Scientist: Which surface of the target, a DUF6455 domain-containing protein from a Hyphomicrobiaceae bacterium, does this nanobody cover?
The target sequence: MTRPMVDRPMVDHVAQRERRLIDLITRLGVNISRFTRADHGTMFAKASWNCICCTHPDVCLDWITRRTAGEPAVPPRFCPNCELLRDFVGFPMN
The starting binder: QVQLQESGGGLVQAGGSLRLSCAASGRTSSNNPMGWFRQAPGKEREFVATIDGSGSSTYYTDSVKGRFTISRDNAKNTVYLQMNSLKPDDTAVYYCAALGYPPGYTGYYSLHVYWGQGTQVTVSS

Predicted starting complex, target first:
């Protein structure tokens, strides 16, 4: 077996960050169907791009894994989607 | 389909400068964000810089702030990364990335990020 390369699987990076976005908004109680349809799909595309560019993947994973049920639905400040998500978290009270 | 071609990489002494270019061809929206990522040996790929479609909003990872400048020329569908005051820690393969639409775009919620093949930047001490 020749060496497996630690190569540049760009598809894997995009898939990982899209999964991370879905995990995060799920923990926040965001309605996924509403979010993915917002602004004719451009909201989700923008949010996905922000996650792909995010410099805090380990902090994000840690936040997701430590979050418990019943915590307030507040987007975390480290997240580049923090402001974007404020309109989508919890009950519609904004 | 979108094709991204990076150029401008090479070997440079610490303190030197390089300018990377990434030309996009195919069916892109010039209003979509583009960016640069890099991967150093033995490390995970990391974000470097991004610029929005208009060119007015830019973001950088902290380690390159003040040294790197991202810009774009929408008439040429090209994004640039001016890298100044280069350090050995900047050694990496640099990848261009762009948000785009698949052939026959229908408005579905498909995320399609296109990547270039990468260009090597090596900074010697």
């Amino acid at each position: 077996m020749t060496r497996p390369m630690v190569d540049r699987p760009m598809v894997d990076h995009v898939a990982q960050r899209e999964r991370r976005l879905i995990d995060l908004i799920t923990r926040l109680g965001v309605n996924i169907s509403r979010f993915t349809r917002a602004d004719h799909g451009t909201m989700f595309a923008k949010a996905s791009w922000n996650c792909i560019c995010c410099t805090h993947p380990d902090v994000c994973l840690d936040w997701i894994t430590r979050r418990t049920a019943g915590e307030p639905a507040v987007p975390p400040r480290f997240c580049p989607n923090c402001e974007l998500l404020r309109d989508f978290v919890g009950f519609p009270m904004n | 389909q979108v094709q991204l071609q990076e150029s401008g990489g090479g070997l440079v002494q610490a303190g030197g400068s390089l300018r990377l270019s990434c030309a996009a061809s195919g069916r892109t929206s010039s209003n979509n964000p583009m960016g640069w990522f890099r991967q150093a040996p033995g490390k995970e790929r990391e974000f470097v810089a991004t610029i929005d479609g208009s060119g007015s909003s830019t973001y950088y990872t902290d380690s390159v702030k003040g040294r790197f400048t991202i810009s774009r020329d929408n008439a040429k569908n090209t994004v640039y990364l001016q890298m100044n005051s280069l350090k050995p820690d900047d050694t990496a393969v640099y990848y261009c990335a762009a948000l785009g639409y698949p052939p026959g775009y229908t408005g579905y919620y498909s995320l399609h990020v296109y990547w270039g093949q990468g260009t090597q930047v090596t900074v010697s001490s």

Colleague: A largely helical face. The binder's CDRs meet the stretch around target W49, while its framework lies against target M10, I52, C53 and T55. Numbering runs sequentially along each chain, without an antibody scheme. Every structure and binding effect here comes from computation, with nothing measured.

Scientist: How does Y109L, in the binder's CDR3, alter the interaction?

Colleague: It is predicted to leave it about the same. Tyrosine rests against target T36, H40 and G41, whereas leucine finds no lasting partner, so those contacts seem dispensable. The starting design remains the incumbent, our best so far.

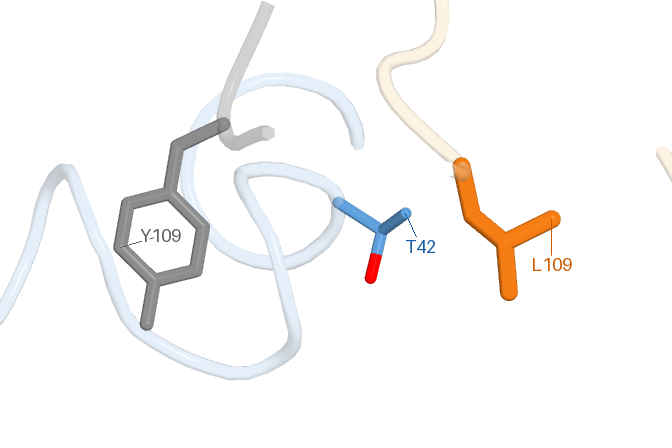
Y109L near target T42, old binder overlaid on the new pose, with the old side chain gray, the new orange and target residues blue. In every panel, a dashed line is a polar contact in that particular model; the text goes by what most predictions agree on, which may be fewer bonds.

Scientist: Is the CDR2 mutant T50I stronger or weaker than the incumbent?

Colleague: Far weaker, by prediction. Threonine hydrogen-bonds to target W49 and touches C53. Isoleucine is bulkier and lacks the hydroxyl, which may be why no reliable binding pose emerges.

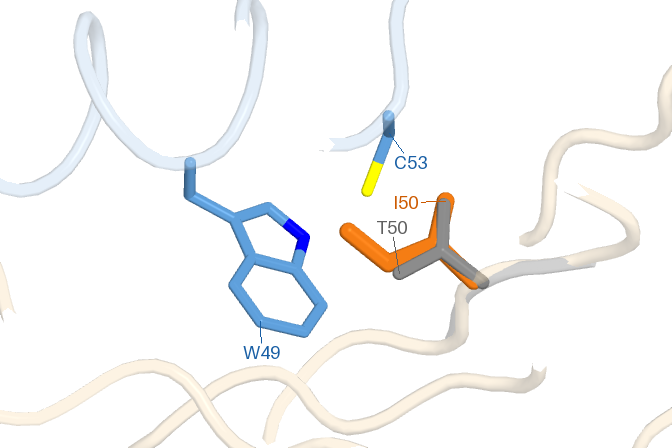
T50I overlaid on the earlier pose, beside target W49 and C53.

Scientist: What would you anticipate from L99S in CDR3?

Colleague: An improvement in predicted binding. Leucine contacts target A45 and W49, and serine keeps only W49. A smaller side chain may let the loop settle more comfortably against that helix. This mutant becomes the incumbent.

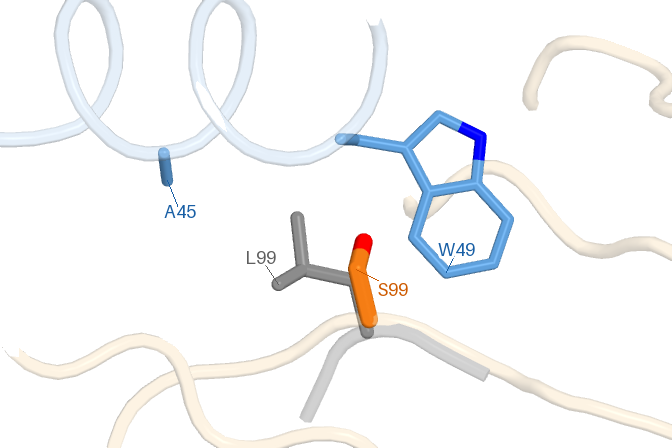
L99S with target A45 and W49.

Scientist: Does adding Y109R make a stronger binder?

Colleague: No, it is expected to bind about as well. In the incumbent, tyrosine only grazes target F44. Arginine brushes F44 and E18, with no salt bridge evident, and tyrosine stays.

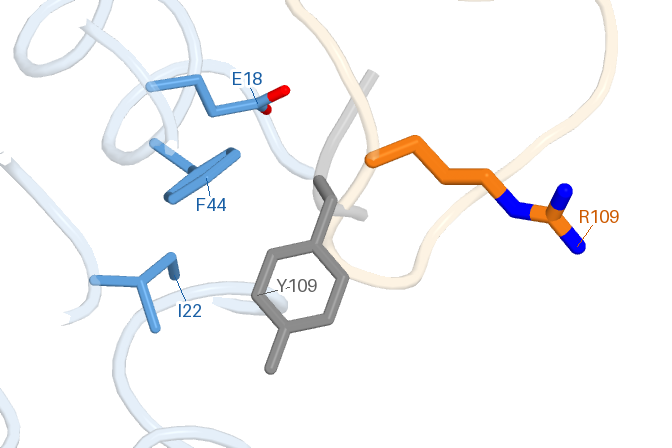
Y109R with target E18, I22 and F44.

Scientist: What does G35F in CDR1 do to the interaction?

Colleague: It greatly diminishes it in the model, leaving no dependable pose. Glycine just reaches target W49, and its lack of a side chain probably leaves room that a phenyl ring would take away.

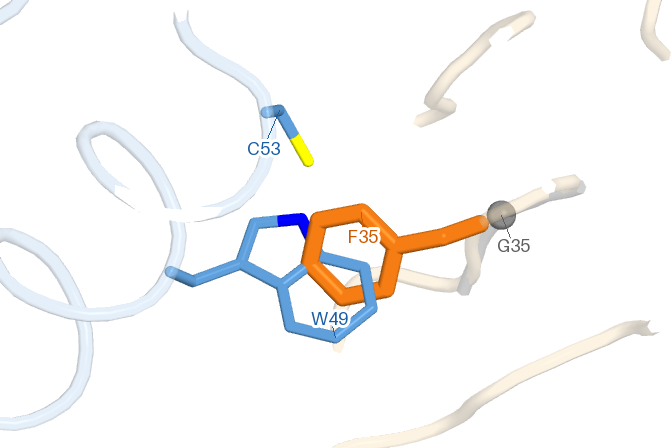
G35F overlaid on the earlier pose, beside target W49 and C53.

Scientist: Is N32Y, also in CDR1, stronger or weaker?

Colleague: Neither, it is predicted to be on par with the incumbent. Asparagine and tyrosine both lack a consistent target contact, so the ring seems to have nothing to offer here. We keep asparagine.

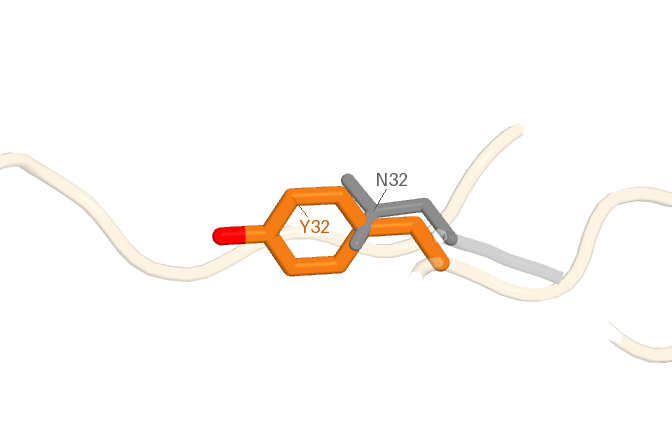
N32Y, with no target residue close enough to draw.

Scientist: And if you tried G107V in CDR3?

Colleague: Essentially no change in computed binding. Glycine skims target T36, R37 and G41, and valine only T36. Binder A97 gains contact with target W49, and binder L111 with target I52, but without net benefit, so glycine stays.

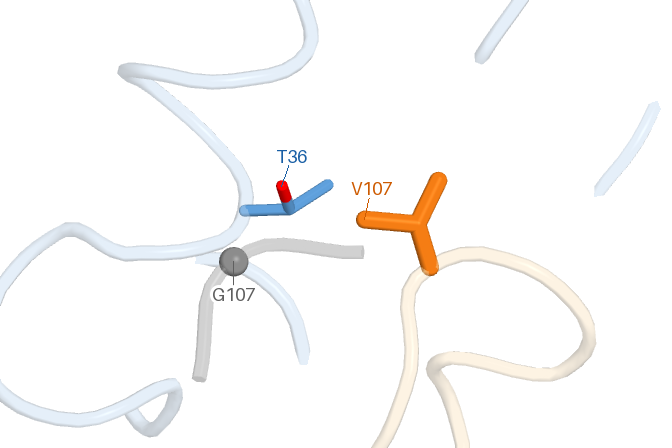
G107V near target T36, old binder overlaid on the new pose.

Scientist: Is the CDR3 mutant P102R a stronger binder?

Colleague: Yes, it is predicted to be stronger, though neither proline nor arginine holds a target contact. The gains lie elsewhere: binder A97 meets target W49, binder Y101 meets target T42, and binder T106 meets target G41. Removing proline's backbone constraint may let the loop rearrange. The incumbent now carries L99S and P102R.

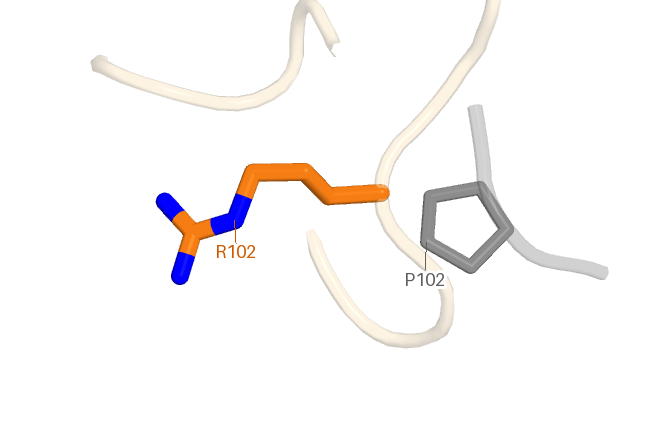
P102R, with no target residue close enough to draw.

Scientist: How does P33F in CDR1 affect the interaction?

Colleague: The modelled interaction is diminished. Proline lies against target W49, and phenylalanine reaches both W49 and K46, but the pose shifts. Although binder Y109 gains target A45, binder F47 and Y59 lose target T55, and binder A97 loses W49. The ring seems to nudge the nanobody out of place.

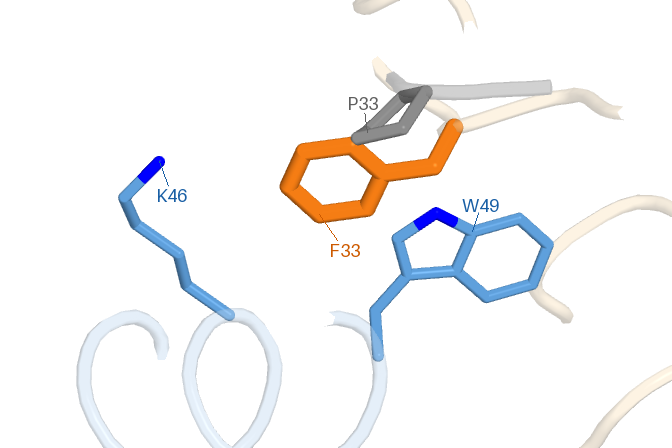
P33F with target K46 and W49.

Scientist: Stronger or weaker with L111V in CDR3?

Colleague: About level with the incumbent, as predicted. Leucine covers target A45, S48 and W49; valine trades W49 for E18 and I52 as the pose shifts. Neighboring loop residues swap partners, with binder Y109 gaining a backbone hydrogen bond to target G41. The exchanges appear to cancel, and leucine stays.

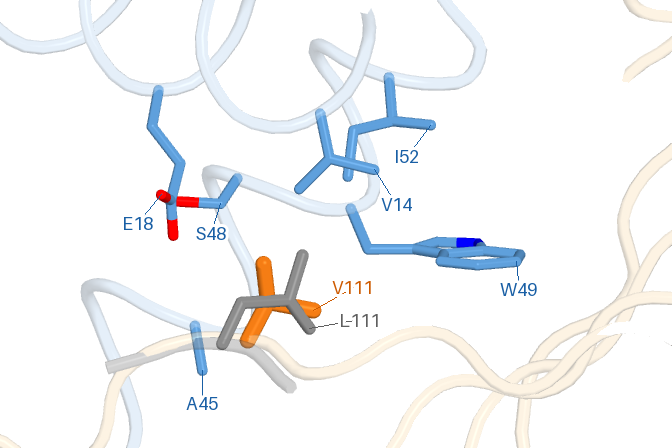
L111V with target E18, A45, S48, W49 and I52.

Scientist: What would you expect from L111Y?

Colleague: A decline in predicted binding. Tyrosine hydrogen-bonds to target E18 and touches F44, A45 and S48, but gives up W49. Binder Y101 gains a hydrogen bond to the backbone of target H40, yet binder Y101, T106 and Y108 lose target A45, G41 and I22, respectively. Since valine is tolerated, the ring's bulk is a plausible cause.

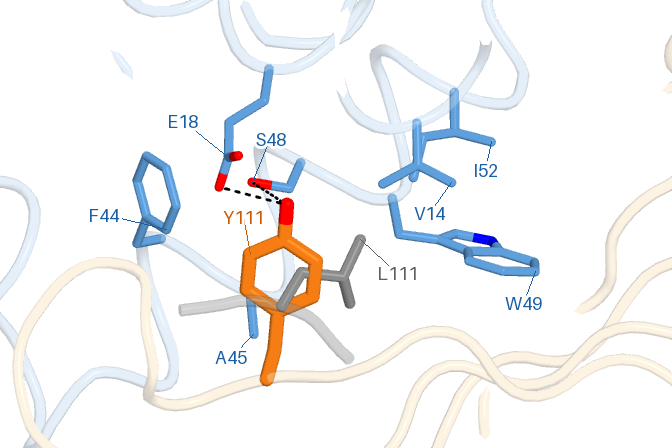
L111Y with target E18, F44, A45, S48 and W49.

Scientist: Does Y108R, in the same loop, bind more strongly?

Colleague: No, it is computed to be weaker. Tyrosine lies against hydrophobic target I22 and F44, while arginine leaves them and scarcely reaches T36. Binder S110 also loses its hydrogen bond to the backbone of target A45. A charged side chain seems a poor substitute for the ring on that greasy patch.

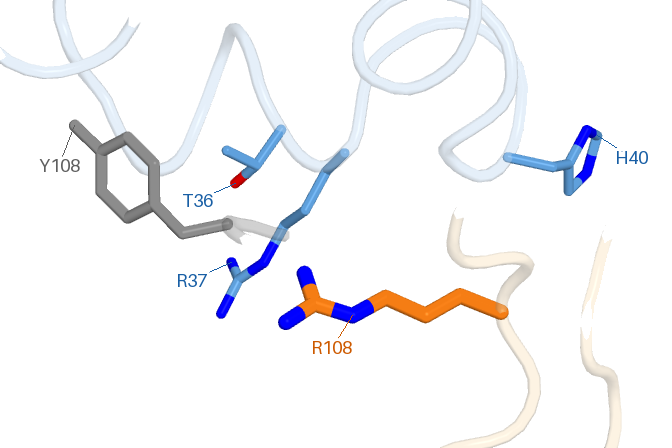
Y108R near target T36, R37 and H40, old binder overlaid on the new pose.

Scientist: How does G35I change the interaction?

Colleague: It is greatly diminished, by prediction. Where glycine grazes target W49, isoleucine presses on W49 and C53, but in a different pose. As with phenylalanine, the original arrangement apparently has no room for the side chain.

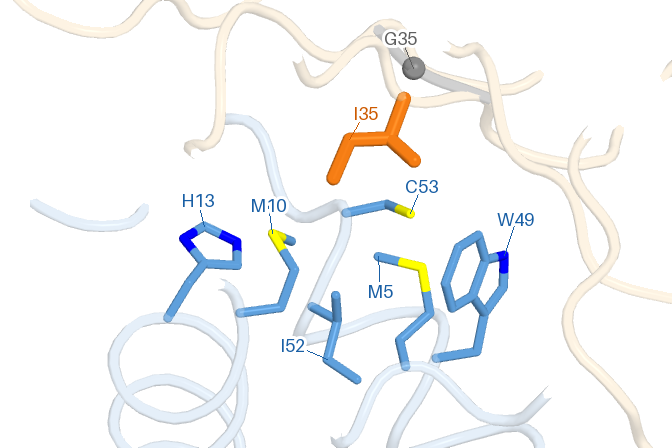
G35I near target W49, I52 and C53, old binder overlaid on the new pose.

Scientist: Is T50W stronger or weaker?

Colleague: Much weaker in the model, with no credible pose. Threonine's hydrogen bond to target W49 and its fit against C53 give way to a large indole. Both replacements here add bulk and remove the hydroxyl, so either factor could be responsible.

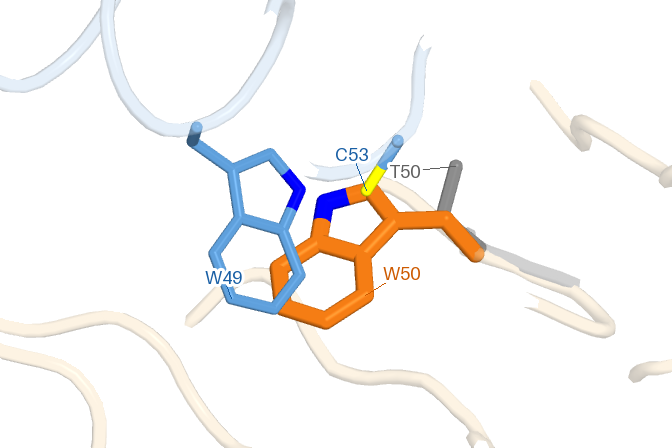
T50W overlaid on the earlier pose, beside target W49 and C53.

Scientist: What would you anticipate from S99N?

Colleague: A predicted decline. Asparagine keeps serine's contact with target W49 and adds a hydrogen bond to the backbone of A45. The loop gains some contacts, but binder Y101, T106 and Y109 lose target A45, G41 and E18, respectively. Serine outdoes both leucine and asparagine, suggesting that small size matters more than polarity.

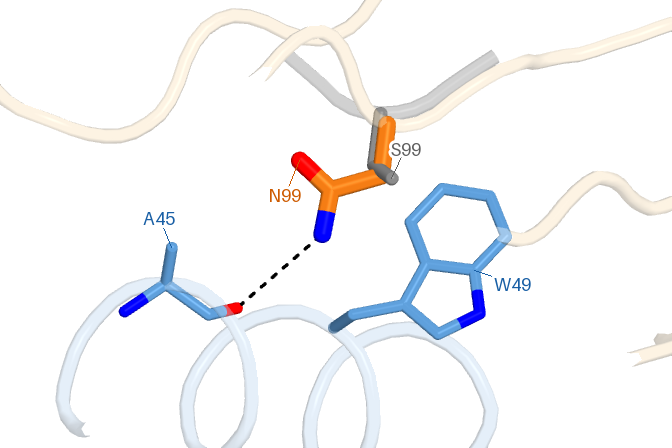
S99N with target A45 and W49.

Scientist: Is the CDR3 mutant T106S stronger?

Colleague: No, its expected binding is about the same. Serine drops threonine's contact with target G41, but binder Y109 picks up G41, including a backbone hydrogen bond. Binder Y108 moves from target I22 and F44 to T36. The loop seems to have a comparable alternative arrangement, and threonine stays.

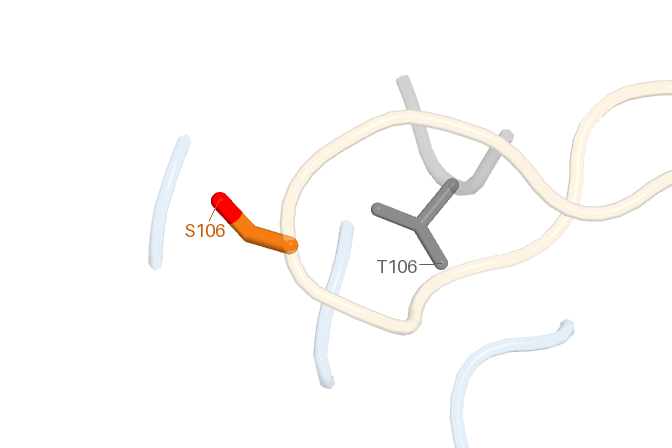
T106S, old binder overlaid on the new pose, with no target residue close enough to draw.

Scientist: What does Y105N, next door, do to the interaction?

Colleague: The predicted interaction is essentially unaltered. Tyrosine only brushes target G41, and asparagine has no regular partner. Binder Y109 moves from target E18 to G41 and T42, perhaps offsetting contacts lost by binder T106 and Y108. The incumbent stands.

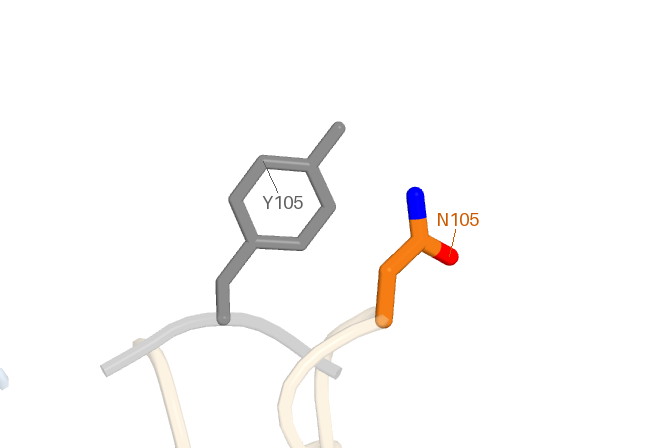
Y105N, old binder overlaid on the new pose, with no target residue close enough to draw.

Scientist: Is Y108N stronger or weaker?

Colleague: Weaker, the model predicts. Asparagine leaves target I22 and F44 for R37 and H40, and binder Y109 loses target E18 and I22. Both polar replacements fare worse, so the ring seems useful. Yet T106S moves that ring off I22 and F44 at no clear cost, so those contacts cannot be the whole explanation.

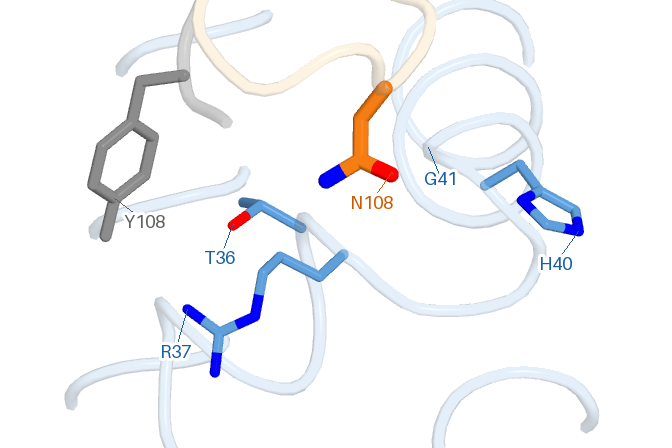
Y108N near target T36, R37, H40 and G41, old binder overlaid on the new pose.

Scientist: Which design comes out best overall?

Colleague: The one carrying L99S and P102R. It is predicted to bind far better than the start, with moderate confidence in the modelled interface.
Its sequence: QVQLQESGGGLVQAGGSLRLSCAASGRTSSNNPMGWFRQAPGKEREFVATIDGSGSSTYYTDSVKGRFTISRDNAKNTVYLQMNSLKPDDTAVYYCAASGYRPGYTGYYSLHVYWGQGTQVTVSS

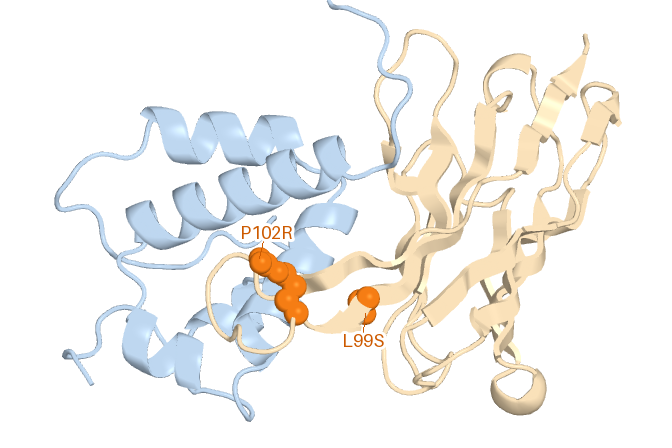
The final complex, target pale blue and binder pale orange, with L99S and P102R as orange spheres.

Scientist: So what does this target want from a binder?

Colleague: The predictions favor a close fit around target W49, which binder P33, T50, A97, S99, L111 and V113 surround. They prefer glycine at binder position 35, a compact proline at 33, a hydrogen-bonding threonine at 50 and a small serine at 99. In the rest of CDR3, they favor tyrosine at 108, a modest aliphatic side chain at 111, and arginine over proline at 102, probably for an indirect effect on the loop.

The framework contributes too, though no mutant probes it: binder F37 and F47 cover target I52, C53 and T55, while binder R45, Y95 and W115 meet target M10. Binder positions 32, 105, 106, 107 and 109 tolerate the replacements tried, without gain. The predictions argue against adding bulk beside target W49, above all at binder 35 and 50, and against chasing a new hydrogen bond at the expense of the surrounding fit.